Side-chain replacements in a nanobody directed at a DUF4124 protein

The target, a DUF4124 domain-containing protein from Xanthomonadales, or possibly one domain of it: MQTLFAIALALNVSLPGATYKCRDAQGNWTAQACISAAPLPESDYIRQQRLRQAVYKQRRDVRDRLSMYCFRQDTRGSLYDCVDQQMLAYDIINQLAKQLGPISPNSAKLAGCMAENLDARSQATDYRRTMECYFLR

The starting nanobody: QVQLVESGGGLVRTGGSLRLSCAASGSTSGLAIWKWYRQAPGLQREWIATIDSDEEPEYASSVEGRFTGSRENEETVYLYLNNLEPEDTAVYYCEVFIPRSFRLYWGQGTQVTVSS

Structure prediction before any mutation:
């Protein structure tokens, strides 16, 4: 019995996912009590890391769509310059959207400019043309 | 790493036809976009065709109606050259872009020579 208890504690530490160590009524560590308990609240550190990873994934997915958009229309070997310029414009548009907030005449204008410049083939927004639409019109 | 190999070039008379192939060694991830270019001696490389997996190919005006691009599978594309003229004499290259690796790849080219 003591050997099985020690093995269960060791195996519980090695299990995948959110495994919690809990104390029973005698103060001993047990995996079985943790299995029935509600998960602990997500820490601020874990929340910040998940958010940071989601932002990186979103930015990479945008770059991938823009790279296909840029490559499809490229006839002169300007792919990487096109992508760099689009990603700069994307970063500017994101910062602008944060400053405008969700409900204003200017946020409605920005949304309209983005919709006007969506390429159906690549599902990429042309952020350079979006900037021109918003700032110069 | 992807390597492209063009083939199917050769000597042909005016009005003749050829089929060029471009085969990739290695994974293209299925979302690659393929292009054909050509370069005649002393001239700049000229875009000829763009081949997308789900869309109709696009062509330069100089070859539209005579050349047809197609995708056989994820690793092979063709370019059908019809009604060839001496001005079509060039080295023909394929190019592929793979978004996940953010890499362009070029083949070594295949020579097409059209005699009058």
């Amino acid at each position: 019995m003591q050997t099985l208890f020690a093995i269960a504690l060791a195996l519980n530490v090695s299990l995948p996912g959110a495994t919690y160590k809990c104390r029973d009524a005698q103060g001993n560590w047990t995996a079985q009590a943790c299995i029935s308990a509600a998960p602990l609240p997500e820490s601020d550190y874990i929340r910040q890391q998940r958010l940071r990873q989601a932002v990186y994934k979103q930015r990479r997915d945008v770059r991938d769509r823009l790279s296909m958009y840029c490559f499809r229309q490229d006839t002169r070997g300007s792919l990487y310059d096109c992508v760099d310029q689009q990603m700069l414009a994307y970063d500017i548009i994101n910062q602008l959207a944060k400053q405008l907030g969700p409900i204003s005449p200017n946020s409605a204008k920005l949304a309209g400019c983005m919709a006007e410049n969506l390429d159906a083939r690549s599902q990429a927004t042309d952020y350079r043309r979006t900037m021109e639409c918003y700032f110069l019109r | 790493q992807v390597q492209l190999v063009e083939s199917g070039g050769g000597l042909v008379r005016t009005g003749g036809s050829l089929r060029l192939s471009c085969a990739a060694s290695g994974s293209t991830s299925g979302l690659a976009i393929w292009k054909w270019y050509r370069q005649a001696p002393g001239l700049q490389r000229e875009w000829i065709a763009t081949i997308d997996s789900d869309e109709e190919p696009e062509y330069a005006s100089s070859v539209e109606g005579r050349f047809t691009g197609s995708r056989e599978n994820e690793e092979t594309v063709y370019l059908y050259l019809n009604n060839l003229e001496p001005e079509d004499t060039a080295v023909y290259y394929c190019e592929v872009f793979i978004p996940r690796s953010f890499r362009l790849y070029w083949g070594q080219g295949t020579q097409v020579t059209v005699s009058s």

Numbering is sequential along each chain and follows no antibody scheme. The site was largely helical, centred on target M68, F71, L79 and Y80 and bordered by the target's charged R60, R63, D64, R72, D74 and R121. The nanobody met it with I33 and K35 from CDR1, acidic residues from CDR2, and a stretch of CDR3 from E95 to L104.

All structures and effects on binding here are a model's plausible estimates, and none was measured. Each mutant was compared with the parent sequence, meaning the best design up to that point.

Mutant 1. E55M, V96L and L104F together were predicted to be damaging. In the parent sequence, E55 in CDR2 formed a salt bridge with target R121, while in CDR3 V96 grazed target F71 and L104 lay against target F71, L79 and Y80. Methionine cannot keep that ion pair, and phenylalanine may have crowded the patch, but the mutant could not be placed reliably enough to tell.

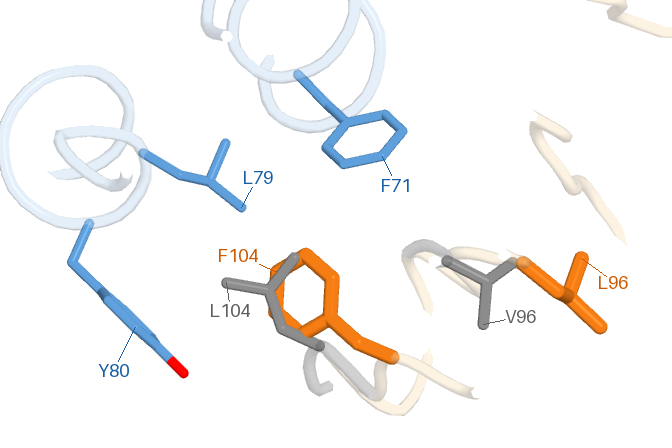
L104F and V96L near target F71, L79 and Y80, with old side chains in gray, new ones in orange and target residues in blue. The close-ups each come from a single predicted structure, whose polar contacts are dashed; the text counts only contacts that most of the models share.

Mutant 2. The CDR3 combination of E95D, P99R and F102L was predicted to be damaging, and its binding mode was uncertain. E95 had rested on target F71, P99 on target D64 and M68, and F102 on target R63, S67, Y80 and V83. Shorter side chains at 95 and 102 could have loosened the fit, or a long, charged arginine could have disturbed the compact contact at 99.

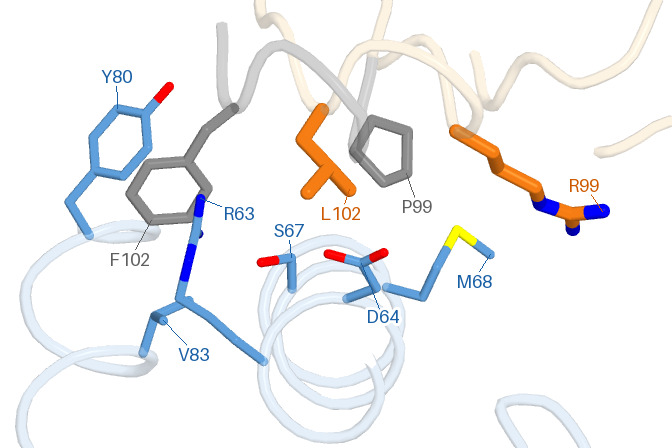
F102L and P99R with target R63, D64, S67, M68, Y80 and V83.

Mutant 3. Pairing E55Y with L104F was predicted to be damaging, again without a dependable model of the complex. V96 was intact this time, so its replacement was not needed for a loss. Removal of the charge facing target R121 and a ring against target F71, L79 and Y80 both remained suspects.

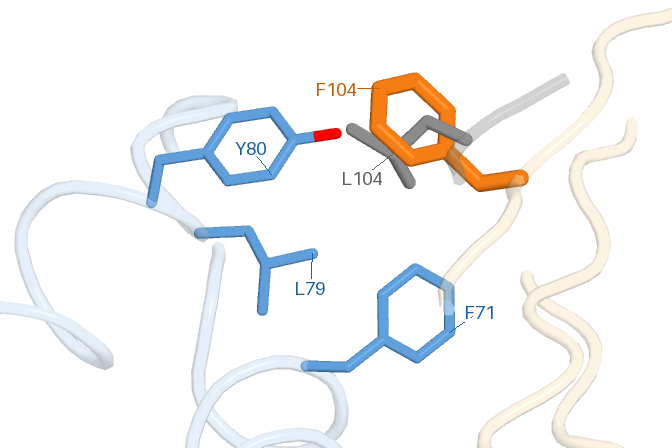
L104F beside target F71, L79 and Y80.

Mutant 4. I33S with F97V was predicted to be severely damaging. I33 in CDR1 had covered target M68, F71 and R72, and F97 in CDR3 had covered target S67, F71 and L79. No convincing arrangement emerged, but shrinking both side chains probably stripped too much nonpolar surface from around target F71.

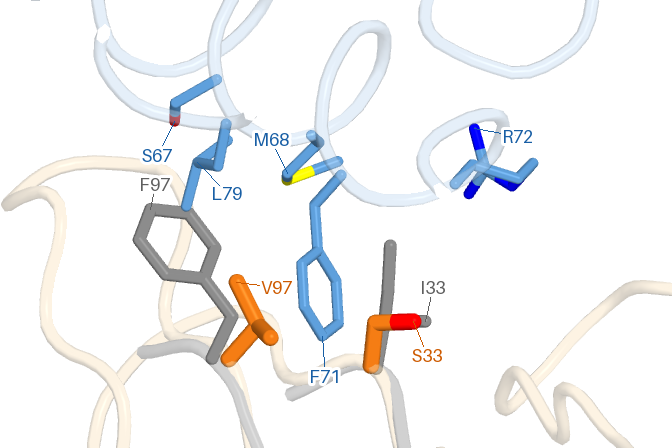
F97V and I33S, superimposed on the parent's pose, with target S67, M68, F71, R72 and L79.

Mutant 5. For E55Q and L104Y, the predicted effect was damaging. Glutamine keeps roughly the shape of glutamate but loses the charge that paired with target R121, and tyrosine again put a ring at 104. The complex was poorly defined, and because the two kinds of change always came together, their costs could not be separated.

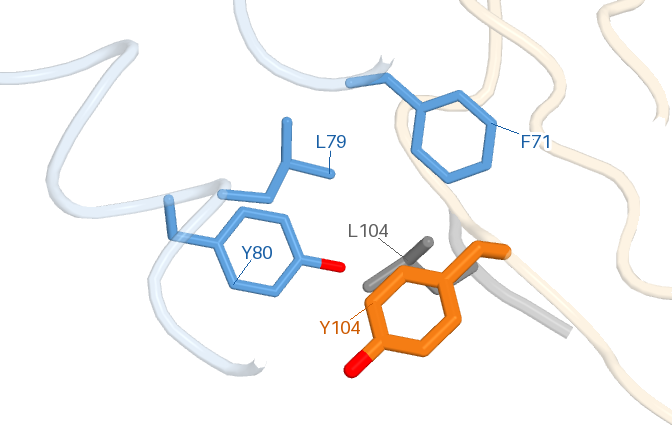
L104Y beside target F71, L79 and Y80.

Mutant 6. F102Y and L104A were predicted to be tolerated, with no real gain, so the parent sequence stayed. Y102 kept the packing on target R63, S67, Y80 and V83. A104 only brushed target Y80, both positions lost their backbone hydrogen bonds to it, and the nanobody's E56 gained one to target R121. The full leucine contact at 104 therefore seemed dispensable, at least in this combination.

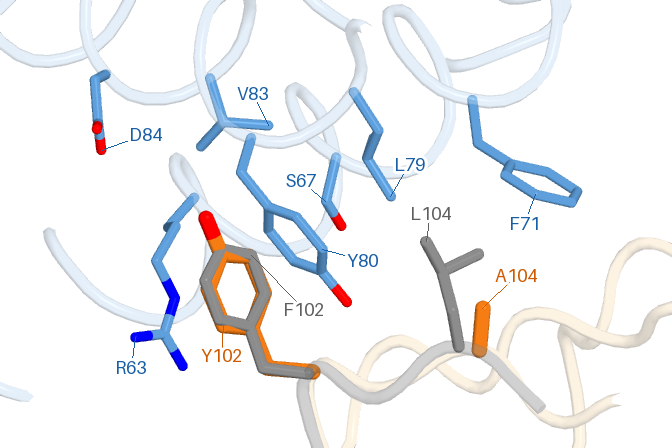
F102Y and L104A among target R63, S67, F71, L79, Y80, V83 and D84.

Mutant 7. P99V with F102L was predicted to be advantageous, and both replacements were carried forward. V99 sat on target D64 and M68, as proline had. L102 packed only on target R63 but kept its backbone hydrogen bond to target Y80, while L104 lost its own. Elsewhere, the nanobody's E56 made a backbone hydrogen bond to target R121, E58 settled against that arginine, and R100 leaned on target R60. Releasing the proline's backbone constraint may have helped the loop seat itself, though neither replacement was tested alone. The result also suggested that F102L was not the main trouble in mutant 2.

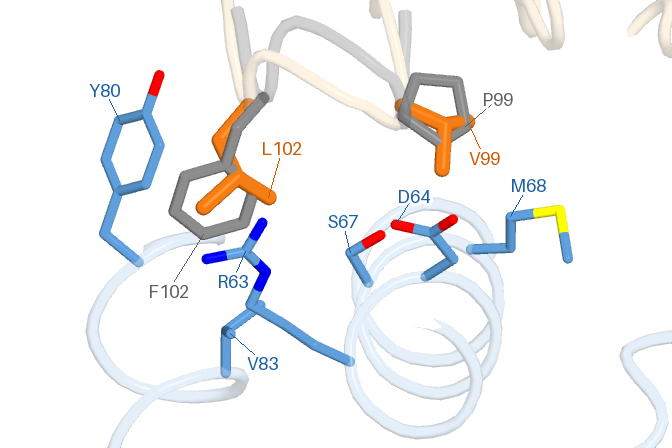
F102L and P99V with target R63, D64, S67, M68, Y80 and V83.

Mutant 8. Combining D54L, L102H and R103P was predicted to be highly damaging. D54 in CDR2 had no persistent contact, R103 just touched target Y80, and L102 was hydrogen-bonded to that tyrosine through its backbone. Proline at 103 could have distorted this stretch, and histidine made 102 more polar, but the mutant's placement was too uncertain to check either idea.

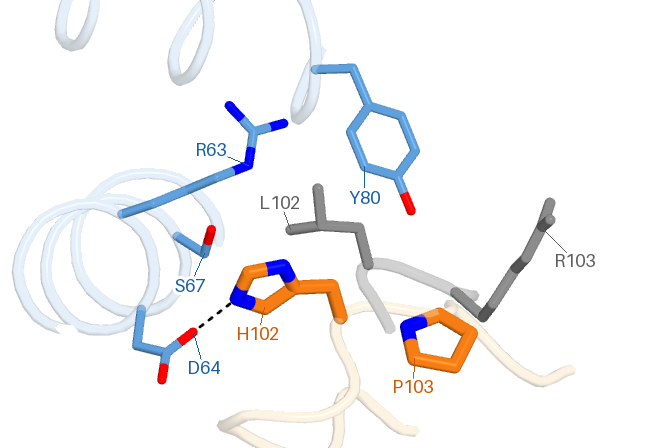
L102H and R103P near target R63, D64, S67 and Y80.

Mutant 9. D52H together with F97W was predicted to be strongly damaging and gave no trustworthy complex. D52 in CDR2 had formed a salt bridge with target R72, which histidine cannot reproduce. Tryptophan may also have been too broad for the space F97 occupied against target S67, F71 and L79.

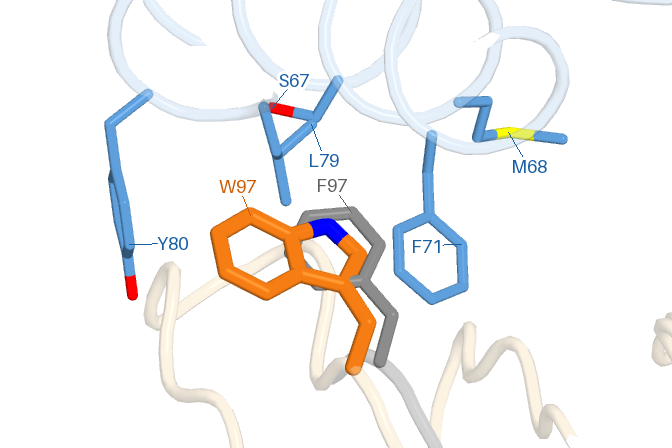
F97W with target S67, M68, F71, L79 and Y80.

Mutant 10. The prediction for D54Y plus L102R was damaging. Like the aspartate, Y54 made no lasting contact. R102 preserved the packing on target R63 and the backbone bond to target Y80, but brought its positive charge close to that of target R63. Repulsion was the likeliest explanation.

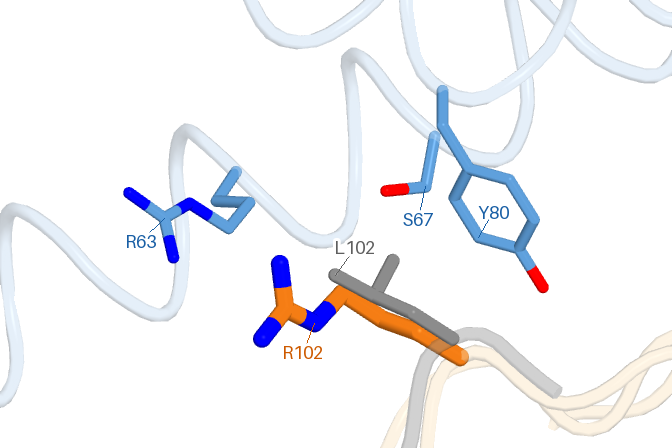
L102R with target R63, S67 and Y80.

Mutant 11. D54T and F97Y were predicted to be tolerated, leaving the parent sequence in place. T54 came into marginal contact with target R72. Y97 retained the packing on target S67, F71 and L79 and added a hydrogen bond to the serine. That bond brought no evident net benefit, perhaps because a hydroxyl must give up water to enter an interface.

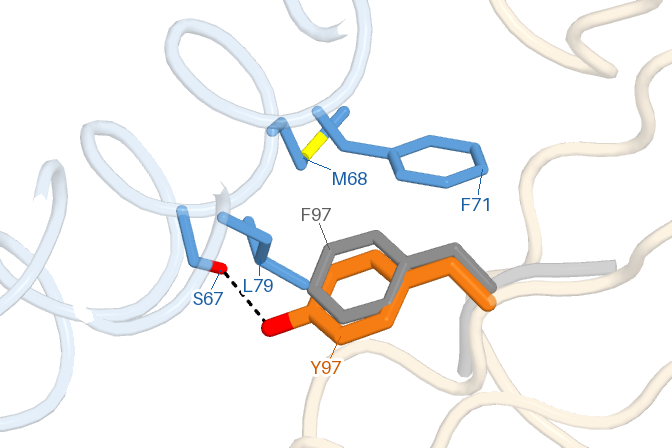
F97Y with target S67, M68, F71 and L79.

Mutant 12. R100L with L102Q, both in CDR3, was predicted to be very damaging, with no well-defined pose. R100 had formed a salt bridge with target D64 despite lying near the like-charged target R60. Leucine removed both attraction and repulsion, and the attraction may have mattered more. A polar glutamine in place of L102 could equally have contributed.

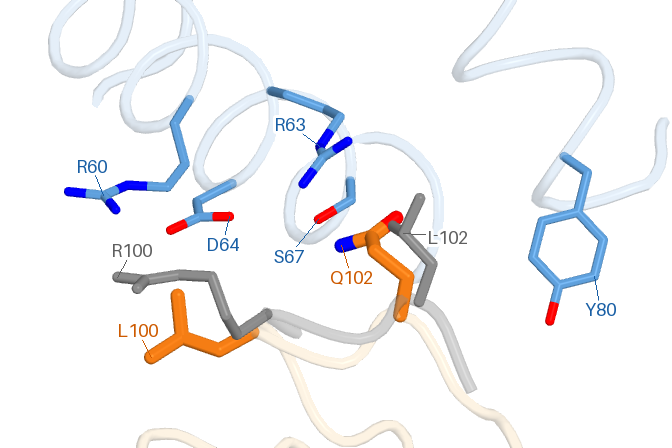
L102Q and R100L, overlaid on the parent's pose, with target R60, R63, D64, S67 and Y80.

Mutant 13. I33F and E58D were predicted to be severely damaging. F33 still touched target M68 and F71, but the nanobody's E95 lost its contact with that phenylalanine. In CDR2, D58 kept the salt bridge to target R121 without the packing that glutamate had provided. Extra bulk at 33 or shorter reach at 58 may have strained the fit, although these modest changes hardly explained so large a loss.

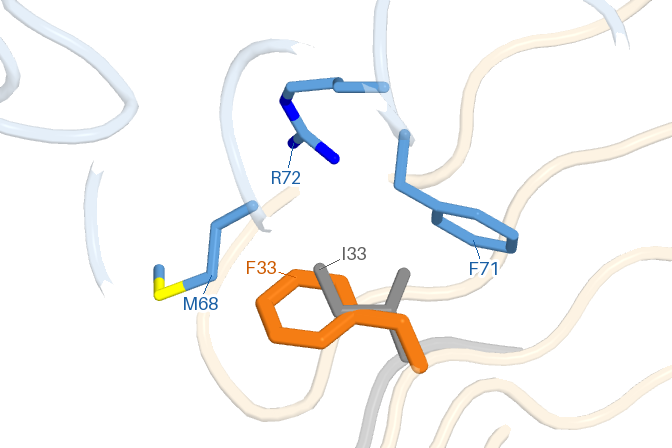
I33F against target M68, F71 and R72.

Mutant 14. E58W combined with F97Y was predicted to be highly damaging. W58 packed on target R72 and R121 but could form no salt bridge, and the nanobody's R100 lost its packing on target R60. Y97 made the same contacts as in mutant 11, where it was tolerated. This pointed to position 58, where packing apparently could not substitute for a negative charge.

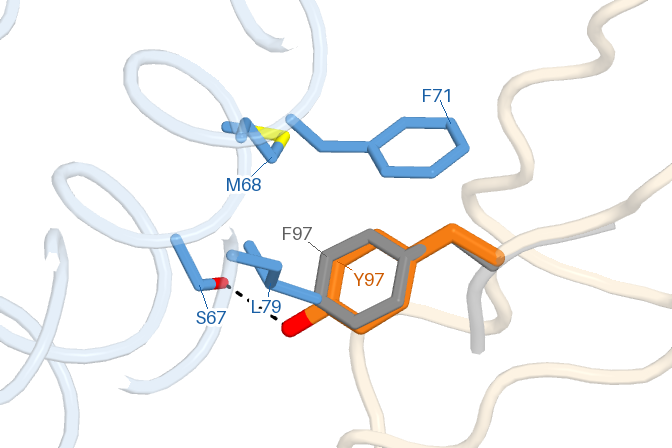
F97Y beside target S67, M68, F71 and L79.

Mutant 15. I33L and P57I were predicted to be advantageous and entered the parent sequence. L33 kept target M68 and F71 and also reached target R72, which I33 had ceased to touch in the parent. Position 57 in CDR2 had no stable contact before or after, and the nanobody's E56 lost its backbone bond to target R121. Leucine's branching may have suited this surface better, though an indirect effect from 57 remained possible.

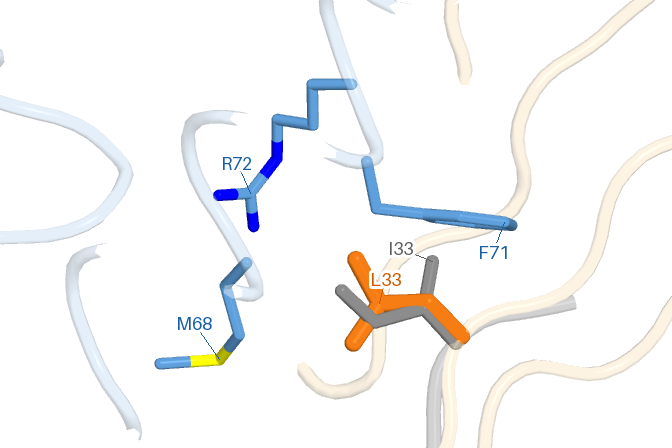
I33L against target M68, F71 and R72.

Mutant 16. F97L with L104R was predicted to be damaging. L97 kept target F71 but lost target S67 and L79. R104 gained a salt bridge to target D74 and still touched target L79, while giving up target F71 and Y80, and L102 shifted from target R63 to Y80. The new ion pair apparently did not compensate for thinning the hydrophobic contact at two positions at once.

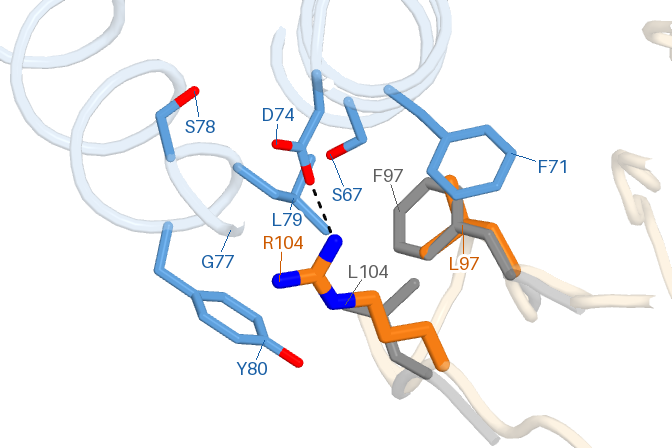
L104R and F97L with target S67, F71, D74, G77, S78, L79 and Y80.

Mutant 17. L31K, I57P and F97L together were predicted to be advantageous and were kept. In CDR1, K31 lay on target M68 as leucine had, presumably through its aliphatic stem. The restored P57 made no steady contact, and L97 packed on target S67 and F71 but no longer on L79. The nanobody's E58 added a salt bridge to target R72, and E56 regained its backbone bond to target R121. L102 moved from target R63 to Y80, which L104 released. Better seating of CDR2 may explain the gain, but no single replacement could be credited. Leucine at 97 was evidently acceptable here, with L104 retained.

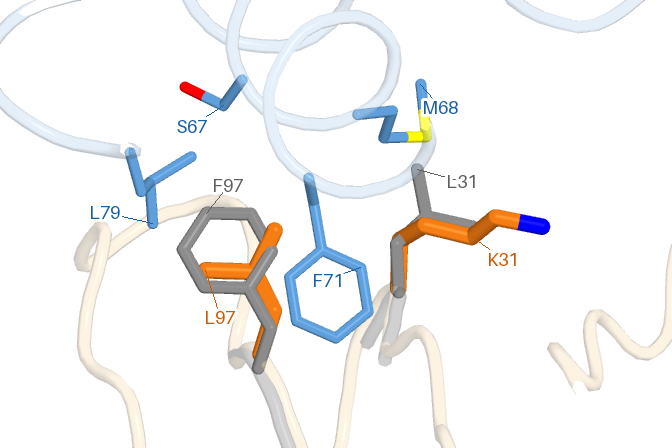
F97L and L31K with target S67, M68, F71 and L79.

Mutant 17 was the best design overall. It carried L31K, I33L, F97L, P99V and F102L, had a confidently modelled interface, and was predicted to be far better than the starting nanobody.

The final sequence: QVQLVESGGGLVRTGGSLRLSCAASGSTSGKALWKWYRQAPGLQREWIATIDSDEEPEYASSVEGRFTGSRENEETVYLYLNNLEPEDTAVYYCEVLIVRSLRLYWGQGTQVTVSS

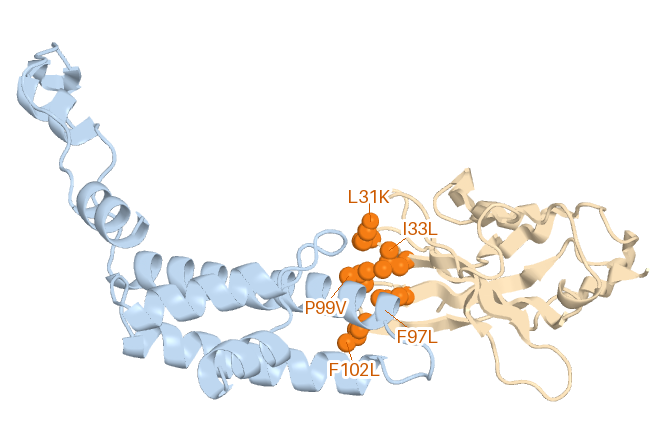
The whole final complex, with the target in pale blue, the nanobody in pale orange and side chains that differ from the start as orange spheres.

For this target, the predictions favored medium-sized nonpolar side chains over the patch formed by target M68, F71, L79 and Y80: leucine at nanobody positions 33, 102 and 104, valine at 99, and leucine or phenylalanine at 97, where tyrosine was also tolerated. Around this patch they favored keeping nanobody D52 against target R72, E58 between target R72 and R121, and R100 against target D64. Nanobody K35, which hydrogen-bonded to the backbone of target F71 and D74, was never varied.

The predictions disfavored mutants that removed those salt bridges, replaced nanobody E55 while putting a ring at 104, used serine or phenylalanine at 33 or valine or tryptophan at 97, or placed arginine, histidine or glutamine at 102. Since every mutant combined replacements, each of these preferences remains an inference.